# Nanobody variants against a bacterial plasmid stabilization protein

Target, a bacterial plasmid stabilization protein: MAYQIEITPTALEALKAPTDRRTRNMIIRRIDALDKEPEKQGKPLRGWLAGFMSIRAAGQRYRVVFRIETDKKLVSVYMVGIRKEGSRRDVYALAARLVQRGLL

Starting nanobody, numbered sequentially along the chain: QVQLQESGGGLVQAGGSLRLSCAASGSIESIIAMGWYRQAPGKEREFVAGIIGPNIKLYADSVKGRFTISRDNAKNTVYLQMNSLKPEDTAVYYCAVVGENDDVVLNLRFGEAEYWGQGTQVTVSS

This is the structural model for those sequences.
């Protein structure tokens, strides 16, 4: 029933960006909760990020971008970052650029 | 303060499997992450696999798909199931832990962990 959770090097590096330990711990705890019914917790993404899902973390500021492999009972976390609509530093903009380059 | 005891190493043929265990004892309430590192003769110690909290796992590229890390939350014990072993996996394997007061991300990935075990030898013959 429970999913395994893996985090990529890119997503792990992104956890450095929060400057305080409390925010990092909140994000980690939110990711931990993806082990149960991950498909019901987030929203599917579109466009370049089709096939990925996202959830909110640390209140409304952060997003976790992940993929579910139901056949393997696996959640893979690919990106963590701030939602900043319209910004090049926006988490979805960053993730999309990495997908376009074949780096996700 | 924290004592780590590795076990499960040994000699195995290429293609075989081993299961390593690392039991933590002592002042364990502050442990957030546990991981495995290895050091082959004449090489630098390298990260193998880690687990953050109860369920978040990460692997070095060289072992992904072959090794599986898991944690028994009740016993503060972490396991490393090593399948499809290759001679290149021959090394002393070290367990390490990172406490809640440290930067878990940096310390776990870069081998700056707070406490280390004494290591267990894994030898894979061709």
């Amino acid at each position: 029933m429970a999913y395994q959770i893996e985090i990529t090097p890119t997503a792990l590096e992104a956890l450095k960006a929060p400057t305080d330990r409390r925010t990092r711990n909140m994000i980690i705890r939110r990711i931990d909760a993806l082990d149960k019914e991950p498909e019901k917790q987030g929203k599917p993404l579109r466009g370049w990020l089709a096939g990925f899902m996202s959830i909110r973390a640390a209140g409304q500021r952060y997003r976790v971008v992940f993929r579910i492999e139901t056949d393997k009972k696996l959640v893979s976390v690919y990106m963590v970052g701030i939602r900043k609509e319209g910004s090049r530093r926006d988490v979805y903009a960053l993730a999309a650029r990495l997908v376009q380059r074949g780096l996700l | 303060q924290v004592q780590l005891q590795e076990s499960g190493g040994g000699l195995v043929q290429a293609g075989g499997s081993l299961r390593l265990s690392c039991a933590a004892s002592g002042s364990i309430e502050s442990i957030i992450a546990m991981g495995w590192y290895r050091q082959a003769p004449g090489k630098e110690r390298e990260f193998v696999a880690g687990i953050i909290g109860p369920n978040i796992k990460l692997y070095a590229d060289s072992v992904k798909g072959r090794f599986t890390i898991s944690r028994d939350n009740a016993k503060n014990t972490v396991y490393l199931q090593m399948n499809s072993l290759k001679p290149e996996d021959t090394a002393v394997y070290y367990c390490a832990v990172v406490g809640e007061n440290d930067d878990v991300v940096l310390n776990l990935r870069f081998g700056e962990a707070e406490y280390w075990g004494q290591g267990t030898q894994v030898t894979v013959s061709s």

All structures and effects on binding described here came from computation, not measurement.

## CDR2 and the target's N-terminal strand

The first variant changed I to A at position 56, where the nanobody's isoleucine packed against target I7, I28, I31 and D32. The modelled interface deteriorated, and the starting design remained the parent. Alanine reached only target I7, suggesting that a methyl group was too small to fill this largely hydrophobic site.

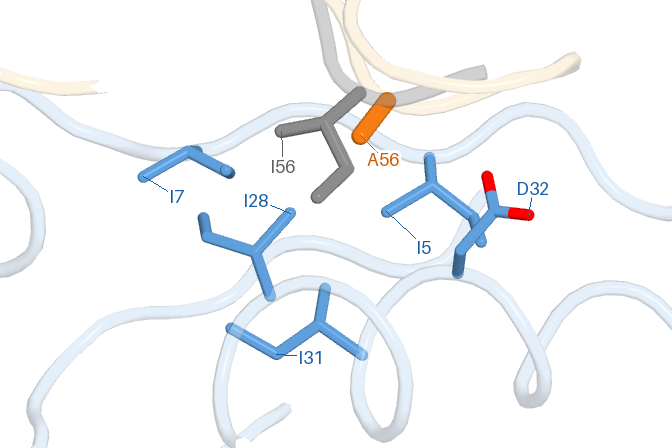
I to A at position 56 near target I5, I7, I28, I31 and D32, with the old side chain gray, the new one orange and target residues blue. Dashes in these pictures mark polar contacts in a single prediction; the text follows the consensus of the predictions, so the two can differ.

Nanobody N55, which hydrogen-bonded to the backbone of target Y3 and packed against target I5, was mutated to L. This was predicted to diminish binding sharply, and the variant was dropped. No reliable binding pose emerged. Leucine may have been too bulky and nonpolar to sit beside the target's backbone.

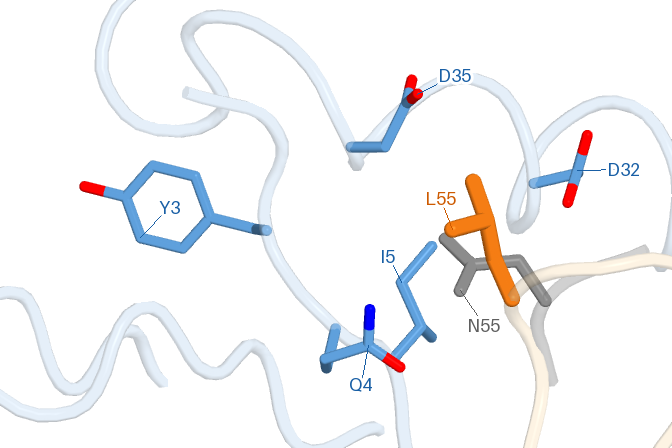
N to L at position 55, with target Y3, Q4, I5, D32 and D35.

The mutation K to T at position 57 replaced a lysine that hydrogen-bonded to target Q4 and paired its backbone with target I5 and I7. The modelled interface improved, making this variant the parent. Threonine kept the pairing and added a hydrogen bond to the I5 backbone, while CDR3 gained contacts with target R21 and N25. As a β-branched residue, threonine probably suited the extended conformation needed for strand pairing.

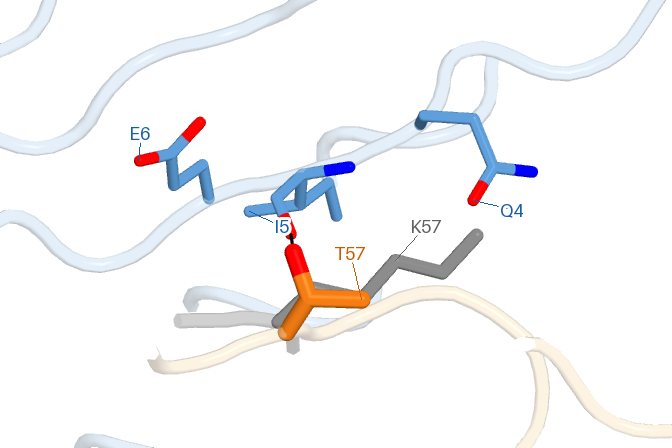
K to T at position 57, with target Q4, I5 and E6.

## CDR3 near target L12 and K16

One variant combined L to D at position 106 with R to W at position 109, whose original residues packed against target R24 and L12, respectively. The modelled interface deteriorated markedly, so the parent was kept. D106 formed a salt bridge with target R24, and W109 lay against target L12, E13 and K16, but nanobody V104 lost its backbone hydrogen bond to target N25. The new contacts may have come at the cost of displacing the loop.

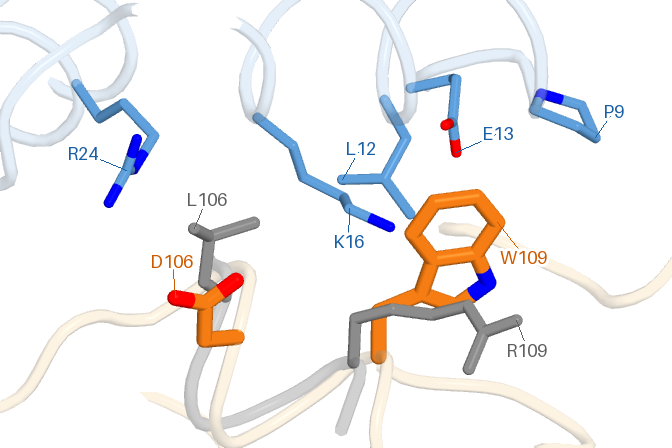
L to D at position 106 and R to W at position 109, with target P9, L12, E13, K16 and R24.

R to E at position 109 was paired with F to W at position 110, altering residues that rested on target L12 and K16. The pair was predicted to diminish binding and was discarded. E109 still touched L12 and formed a salt bridge with K16, but lay near the like charge of target E13, and W110 made no stable contact. Either the repulsion or the lost packing could have been responsible.

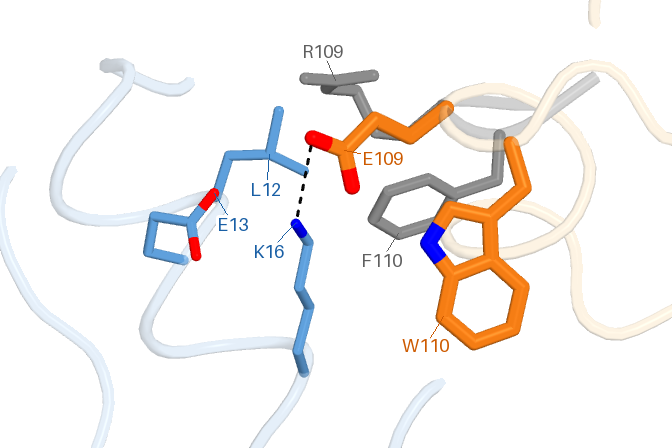
R to E at position 109 and F to W at position 110, with target L12, E13 and K16.

## The target surface from R21 to D35

The next mutations were P to R at position 54 and V to L at position 104. The proline only grazed target D32, and the valine's backbone hydrogen-bonded to target N25. Together they were predicted to boost binding, and both were carried forward. R54 packed against and hydrogen-bonded to D32 and formed a salt bridge with target D35, whereas L104 had no stable contact. Charge complementarity with this acidic patch was a plausible cause, although neither mutation was tested alone.

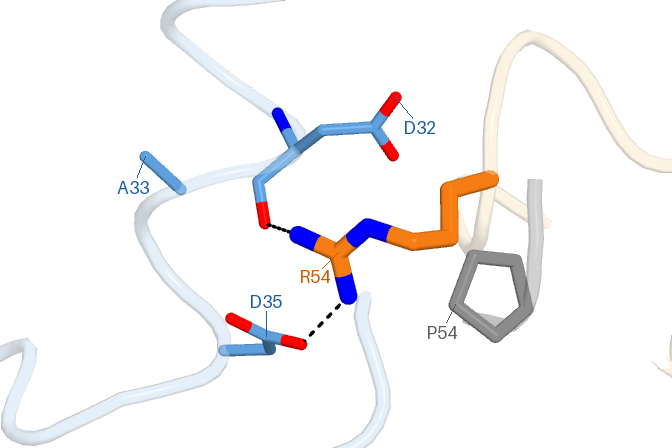
P to R at position 54, with target D32, A33 and D35.

Nanobody D103 formed salt bridges with target R21 and R24, and nanobody R109 now packed against target P9. With D to I at position 103 and R to D at position 109, the modelled interface deteriorated, and the parent stood. I103 made no stable contact, and D109 only brushed target K16. CDR3 gained packing around target L12, L15 and K16 but lost contacts with R24, suggesting a shift away from the arginines.

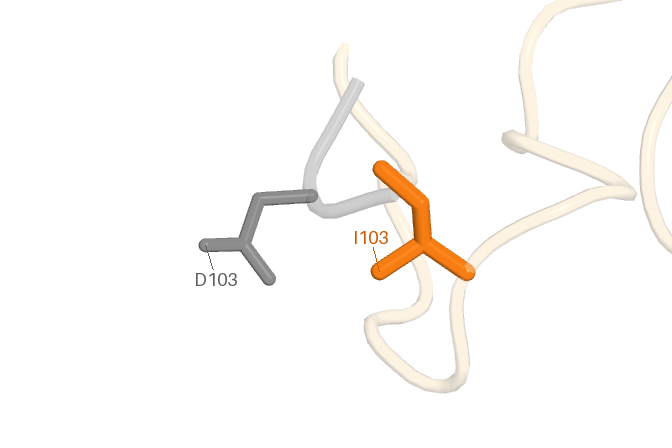
D to I at position 103, with the old nanobody superposed on the new pose.

G to L at position 53 was introduced with I to V at position 56. The glycine had scarcely touched target I28 and D32, while the isoleucine packed against target I5, I7, I28, I31 and D32. The modelled interface improved, and this variant became the parent. L53 covered target I28, R29 and D32, V56 kept all the isoleucine's partners except I28, and nanobody R54 gained a salt bridge with D32. The two side chains probably shared the surface more effectively, with leucine covering what valine vacated.

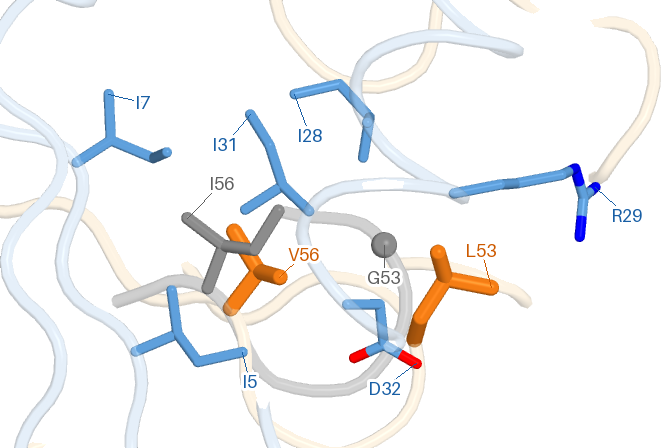
G to L at position 53 and I to V at position 56, with target I5, I7, I28, R29, I31 and D32.

Nanobody N101 hydrogen-bonded to target R21 through its backbone. Changing N to G at position 101 left predicted binding essentially unchanged, and the mutation was not retained. Glycine made the same bond, so the asparagine side chain appeared dispensable.

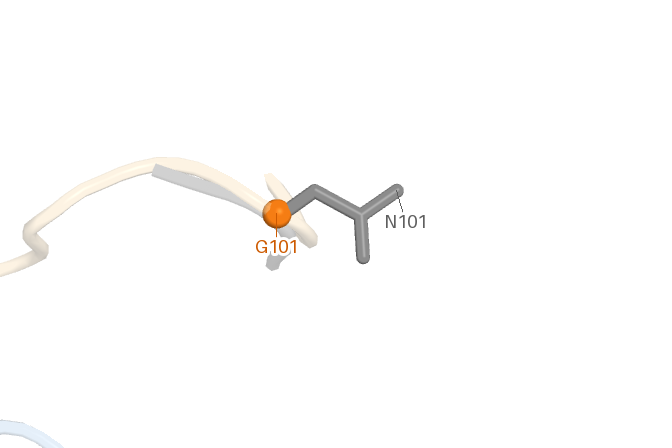
Close-up of N to G at position 101.

Another variant carried N to A at position 55 and R to L at position 109. The asparagine now hydrogen-bonded to target Q4 and D35 and, through its backbone, to target I5 and D32; the arginine packed against target L12. The modelled interface was comparable to that of the parent, which was kept. A55 preserved both backbone interactions, and L109 still touched L12. A small residue thus seemed to fit at position 55 even without side-chain hydrogen bonds.

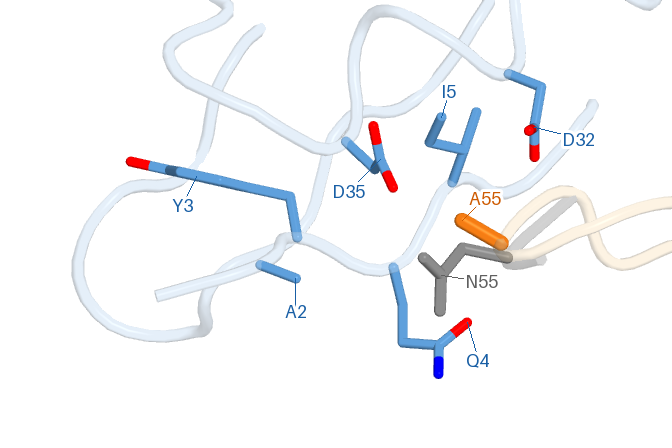
N to A at position 55, with target Y3, Q4, I5, D32 and D35.

L to V at position 53 shortened the side chain lying on target I28, R29 and D32, and the accompanying N to D at position 101 altered the residue bonded to target R21. Predicted binding hardly moved, and neither mutation was adopted. V53 touched only D32, while D101 kept the backbone bond. Leucine's full reach may have been unnecessary, or the added negative charge near R21 may have offset its loss.

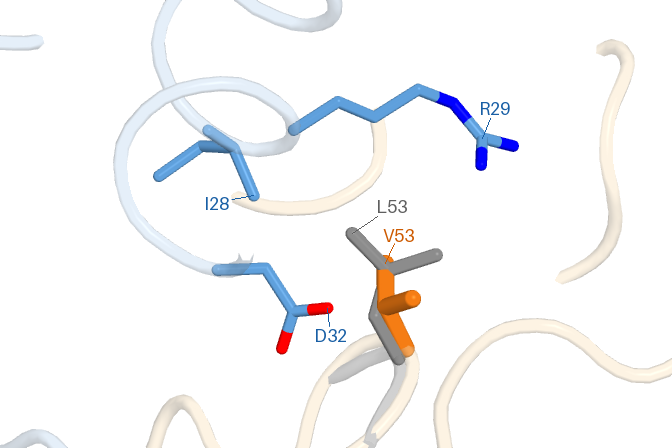
L to V at position 53, with target I28, R29 and D32.

N to Y at position 101 and D to V at position 103 replaced the residue bonded to target R21 and the aspartate that packed against target R21 and R24, forming a salt bridge with the latter. A large deterioration of the modelled interface followed, and the variant was set aside. Y101 only skimmed R21, V103 had no stable contact, and nanobody D102 and L104 lost their backbone bonds to target N25. Removing the charge, adding a bulky ring, or both had probably loosened this stretch of CDR3.

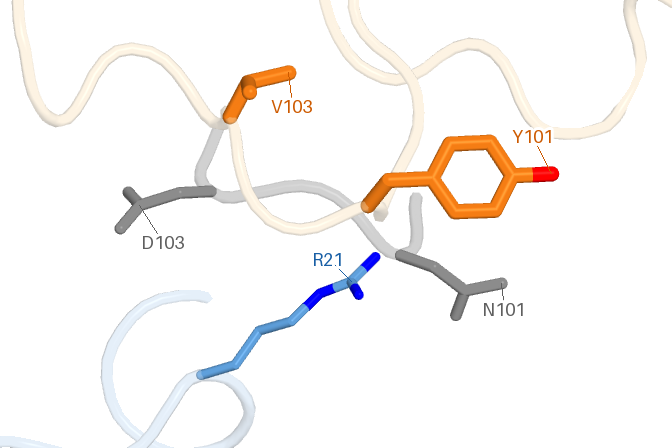
N to Y at position 101 and D to V at position 103 near target R21, with the old nanobody superposed on the new pose.

## Both loops around the target's strand and I28

Nanobody L58 and Y59 packed against target L12 and E6, respectively. The combination of L to T at position 58 and Y to W at position 59 was predicted to diminish binding and was not kept. T58 still touched L12 and added a hydrogen bond to the backbone of target I7, but W59 had little contact with E6, and nanobody I52 lost contact with target I28. The new bond apparently did not compensate for the poorer packing.

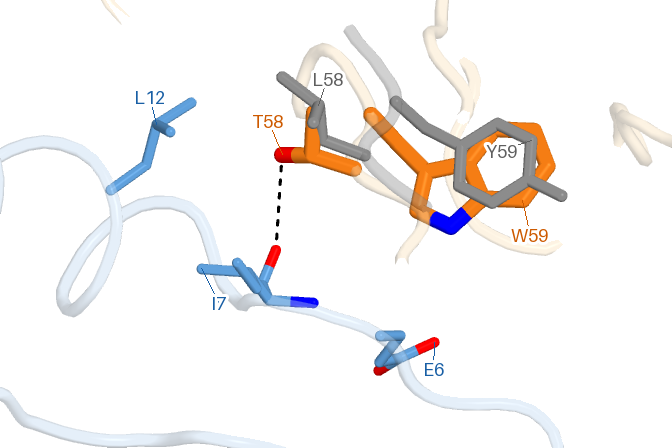
L to T at position 58 and Y to W at position 59, with target E6, I7 and L12.

I to L at position 52 and R to K at position 109 were conservative mutations of residues touching target I28 and L12. The modelled interface deteriorated substantially, leaving the parent in place. Both new residues kept those partners, and nanobody L104 gained packing against I28, so the contacts did not explain the result.

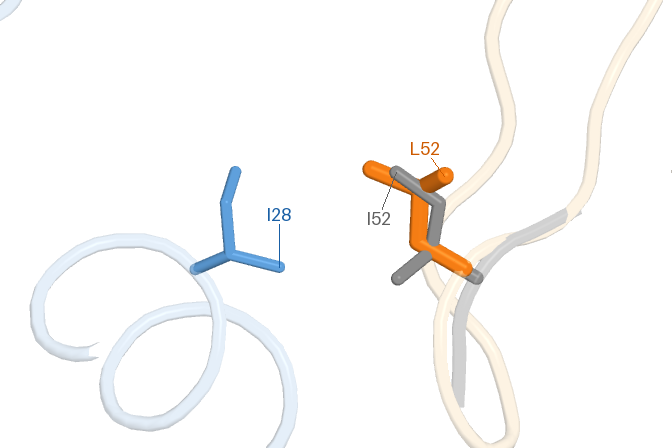
I to L at position 52, with target I28.

N to S at position 55 was combined with L to F at position 104. The asparagine bonded to target Q4, I5, D32 and D35, while the leucine now packed against target N25 and bonded to it through its backbone. This variant was predicted to boost binding and became the parent. S55 kept the bonds to I5, D32 and D35 and exchanged Q4 for the backbone of target Y3. F104 kept the N25 contacts and extended over target I28 and R29. A compact polar group and a broader hydrophobic face could each have contributed.

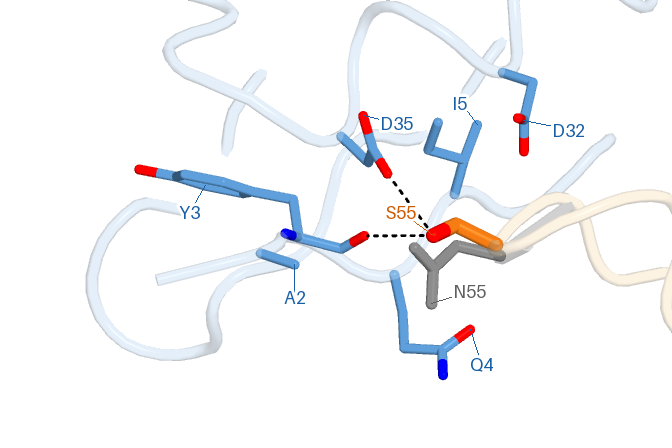
N to S at position 55, with target Y3, Q4, I5, D32 and D35.

F to S at position 104 then removed the ring lying on target N25, I28 and R29. The modelled interface deteriorated sharply, and phenylalanine was retained. S104 made only glancing contact with target R21, R24 and N25. Nanobody V105 and L106 took up contacts with N25 and I28, and several CDR2 contacts disappeared. This single mutation suggested that nonpolar bulk at position 104 helped hold both loops in place.

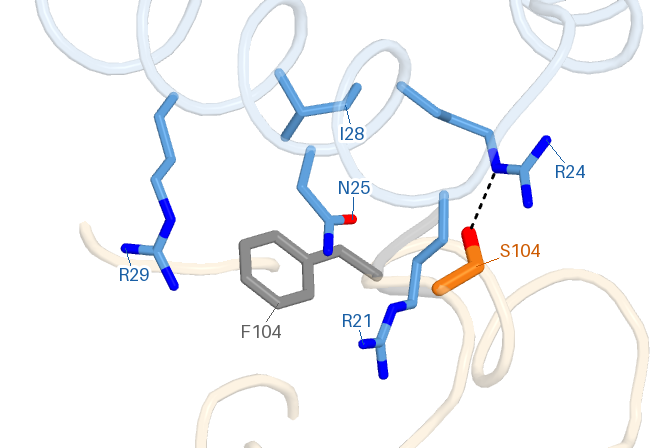
F to S at position 104, with target R21, R24, N25, I28 and R29.

E to P at position 100, a residue only marginally touching target N25 and R29, was tested with F to Y at position 104, the ring on target N25, I28 and R29. Predicted binding stayed about level, and the parent was unchanged. P100 remained peripheral, while Y104 preserved the ring's contacts and added a hydrogen bond to R29. Either aromatic residue seemed to fit, with no evident benefit from the hydroxyl.

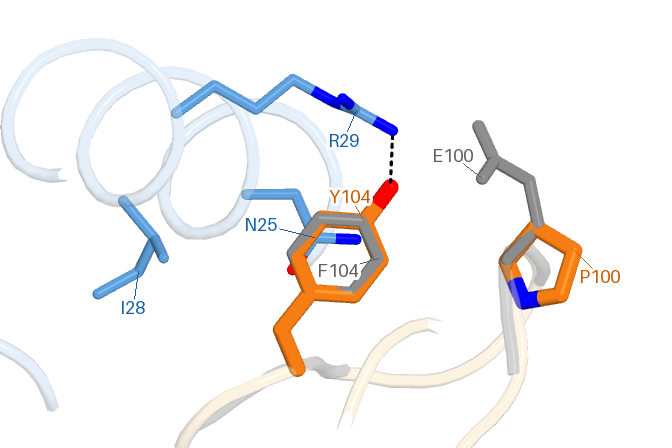
E to P at position 100 and F to Y at position 104, with target N25, I28 and R29.

Nanobody I51 lay at the edge of contact with target Q4, and nanobody R54 formed salt bridges with target D32 and D35. I to L at position 51 with R to K at position 54 made no appreciable difference to the modelled interface and was not carried forward. L51 had no stable contact, and K54 kept both salt bridges, suggesting that either long, positive side chain could serve.

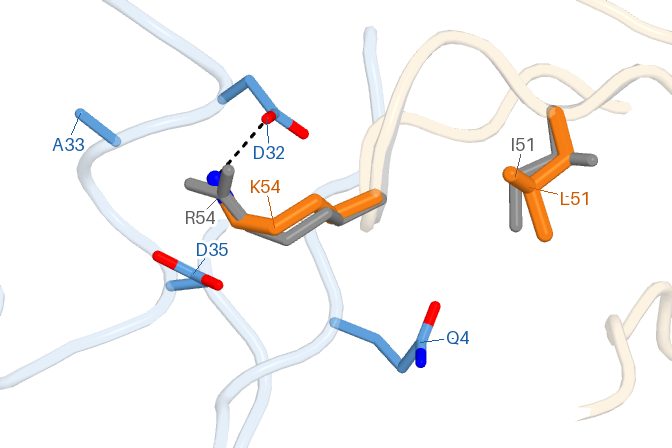
I to L at position 51 and R to K at position 54, with target Q4, D32, A33 and D35.

T to S at position 57 and D to F at position 103 altered the residue paired with target I5 and I7 and the aspartate contacting target R21 and R24. They were predicted to diminish binding strongly, and the parent was retained. S57 lost the backbone bond to I7, and F103 packed against R21 but could not replace the salt bridge with R24. Weaker strand pairing and the missing charge were both plausible causes.

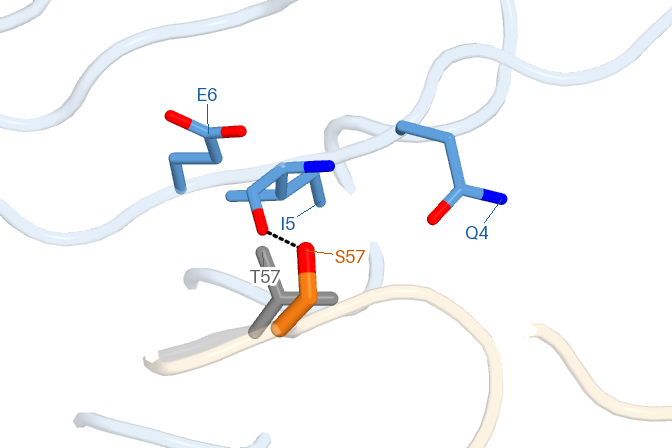
T to S at position 57, with target Q4, I5 and E6.

## The overall interface

The best design was the variant that introduced S55 and F104. It also carried L53, R54, V56 and T57, and its confidently modelled interface was greatly improved over the starting one.

Final nanobody: QVQLQESGGGLVQAGGSLRLSCAASGSIESIIAMGWYRQAPGKEREFVAGIILRSVTLYADSVKGRFTISRDNAKNTVYLQMNSLKPEDTAVYYCAVVGENDDFVLNLRFGEAEYWGQGTQVTVSS

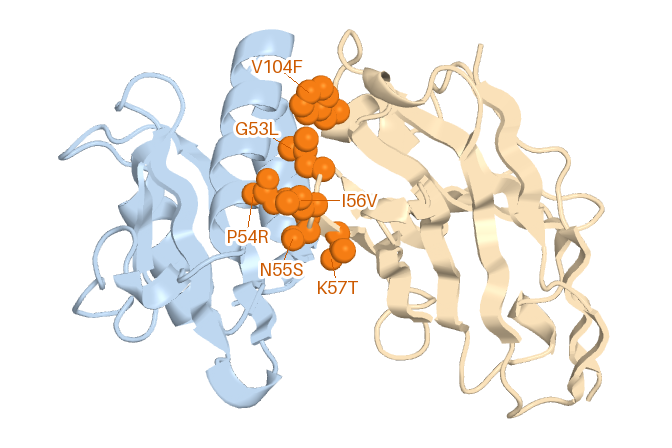
The final complex, with the target pale blue, the nanobody pale orange and side chains that differ from the start as orange spheres.

The predictions favored a CDR2 that paired its backbone with target I5 and I7, with threonine at nanobody position 57 and a compact residue such as serine at 55. They favored valine or isoleucine at 56 against target I5, I7 and I31, aliphatic residues at 52 and 53 near target I28, and a positive side chain at 54 facing target D32 and D35. In CDR3, they favored an aromatic ring at 104 over target N25, I28 and R29, and aspartate at 103 beside target R21 and R24. Position 101 bonded through its backbone and accepted glycine or aspartate.

The clearest mutations to avoid, each predicted to diminish binding on its own, were leucine at nanobody position 55, alanine at 56 and serine at 104. Every variant with a hydrophobic residue at 103 was also disfavored, although each carried a second mutation. The same caveat applied to replacing I52, L58, Y59, L106 or F110, and to R109, where only the variant carrying leucine matched its parent.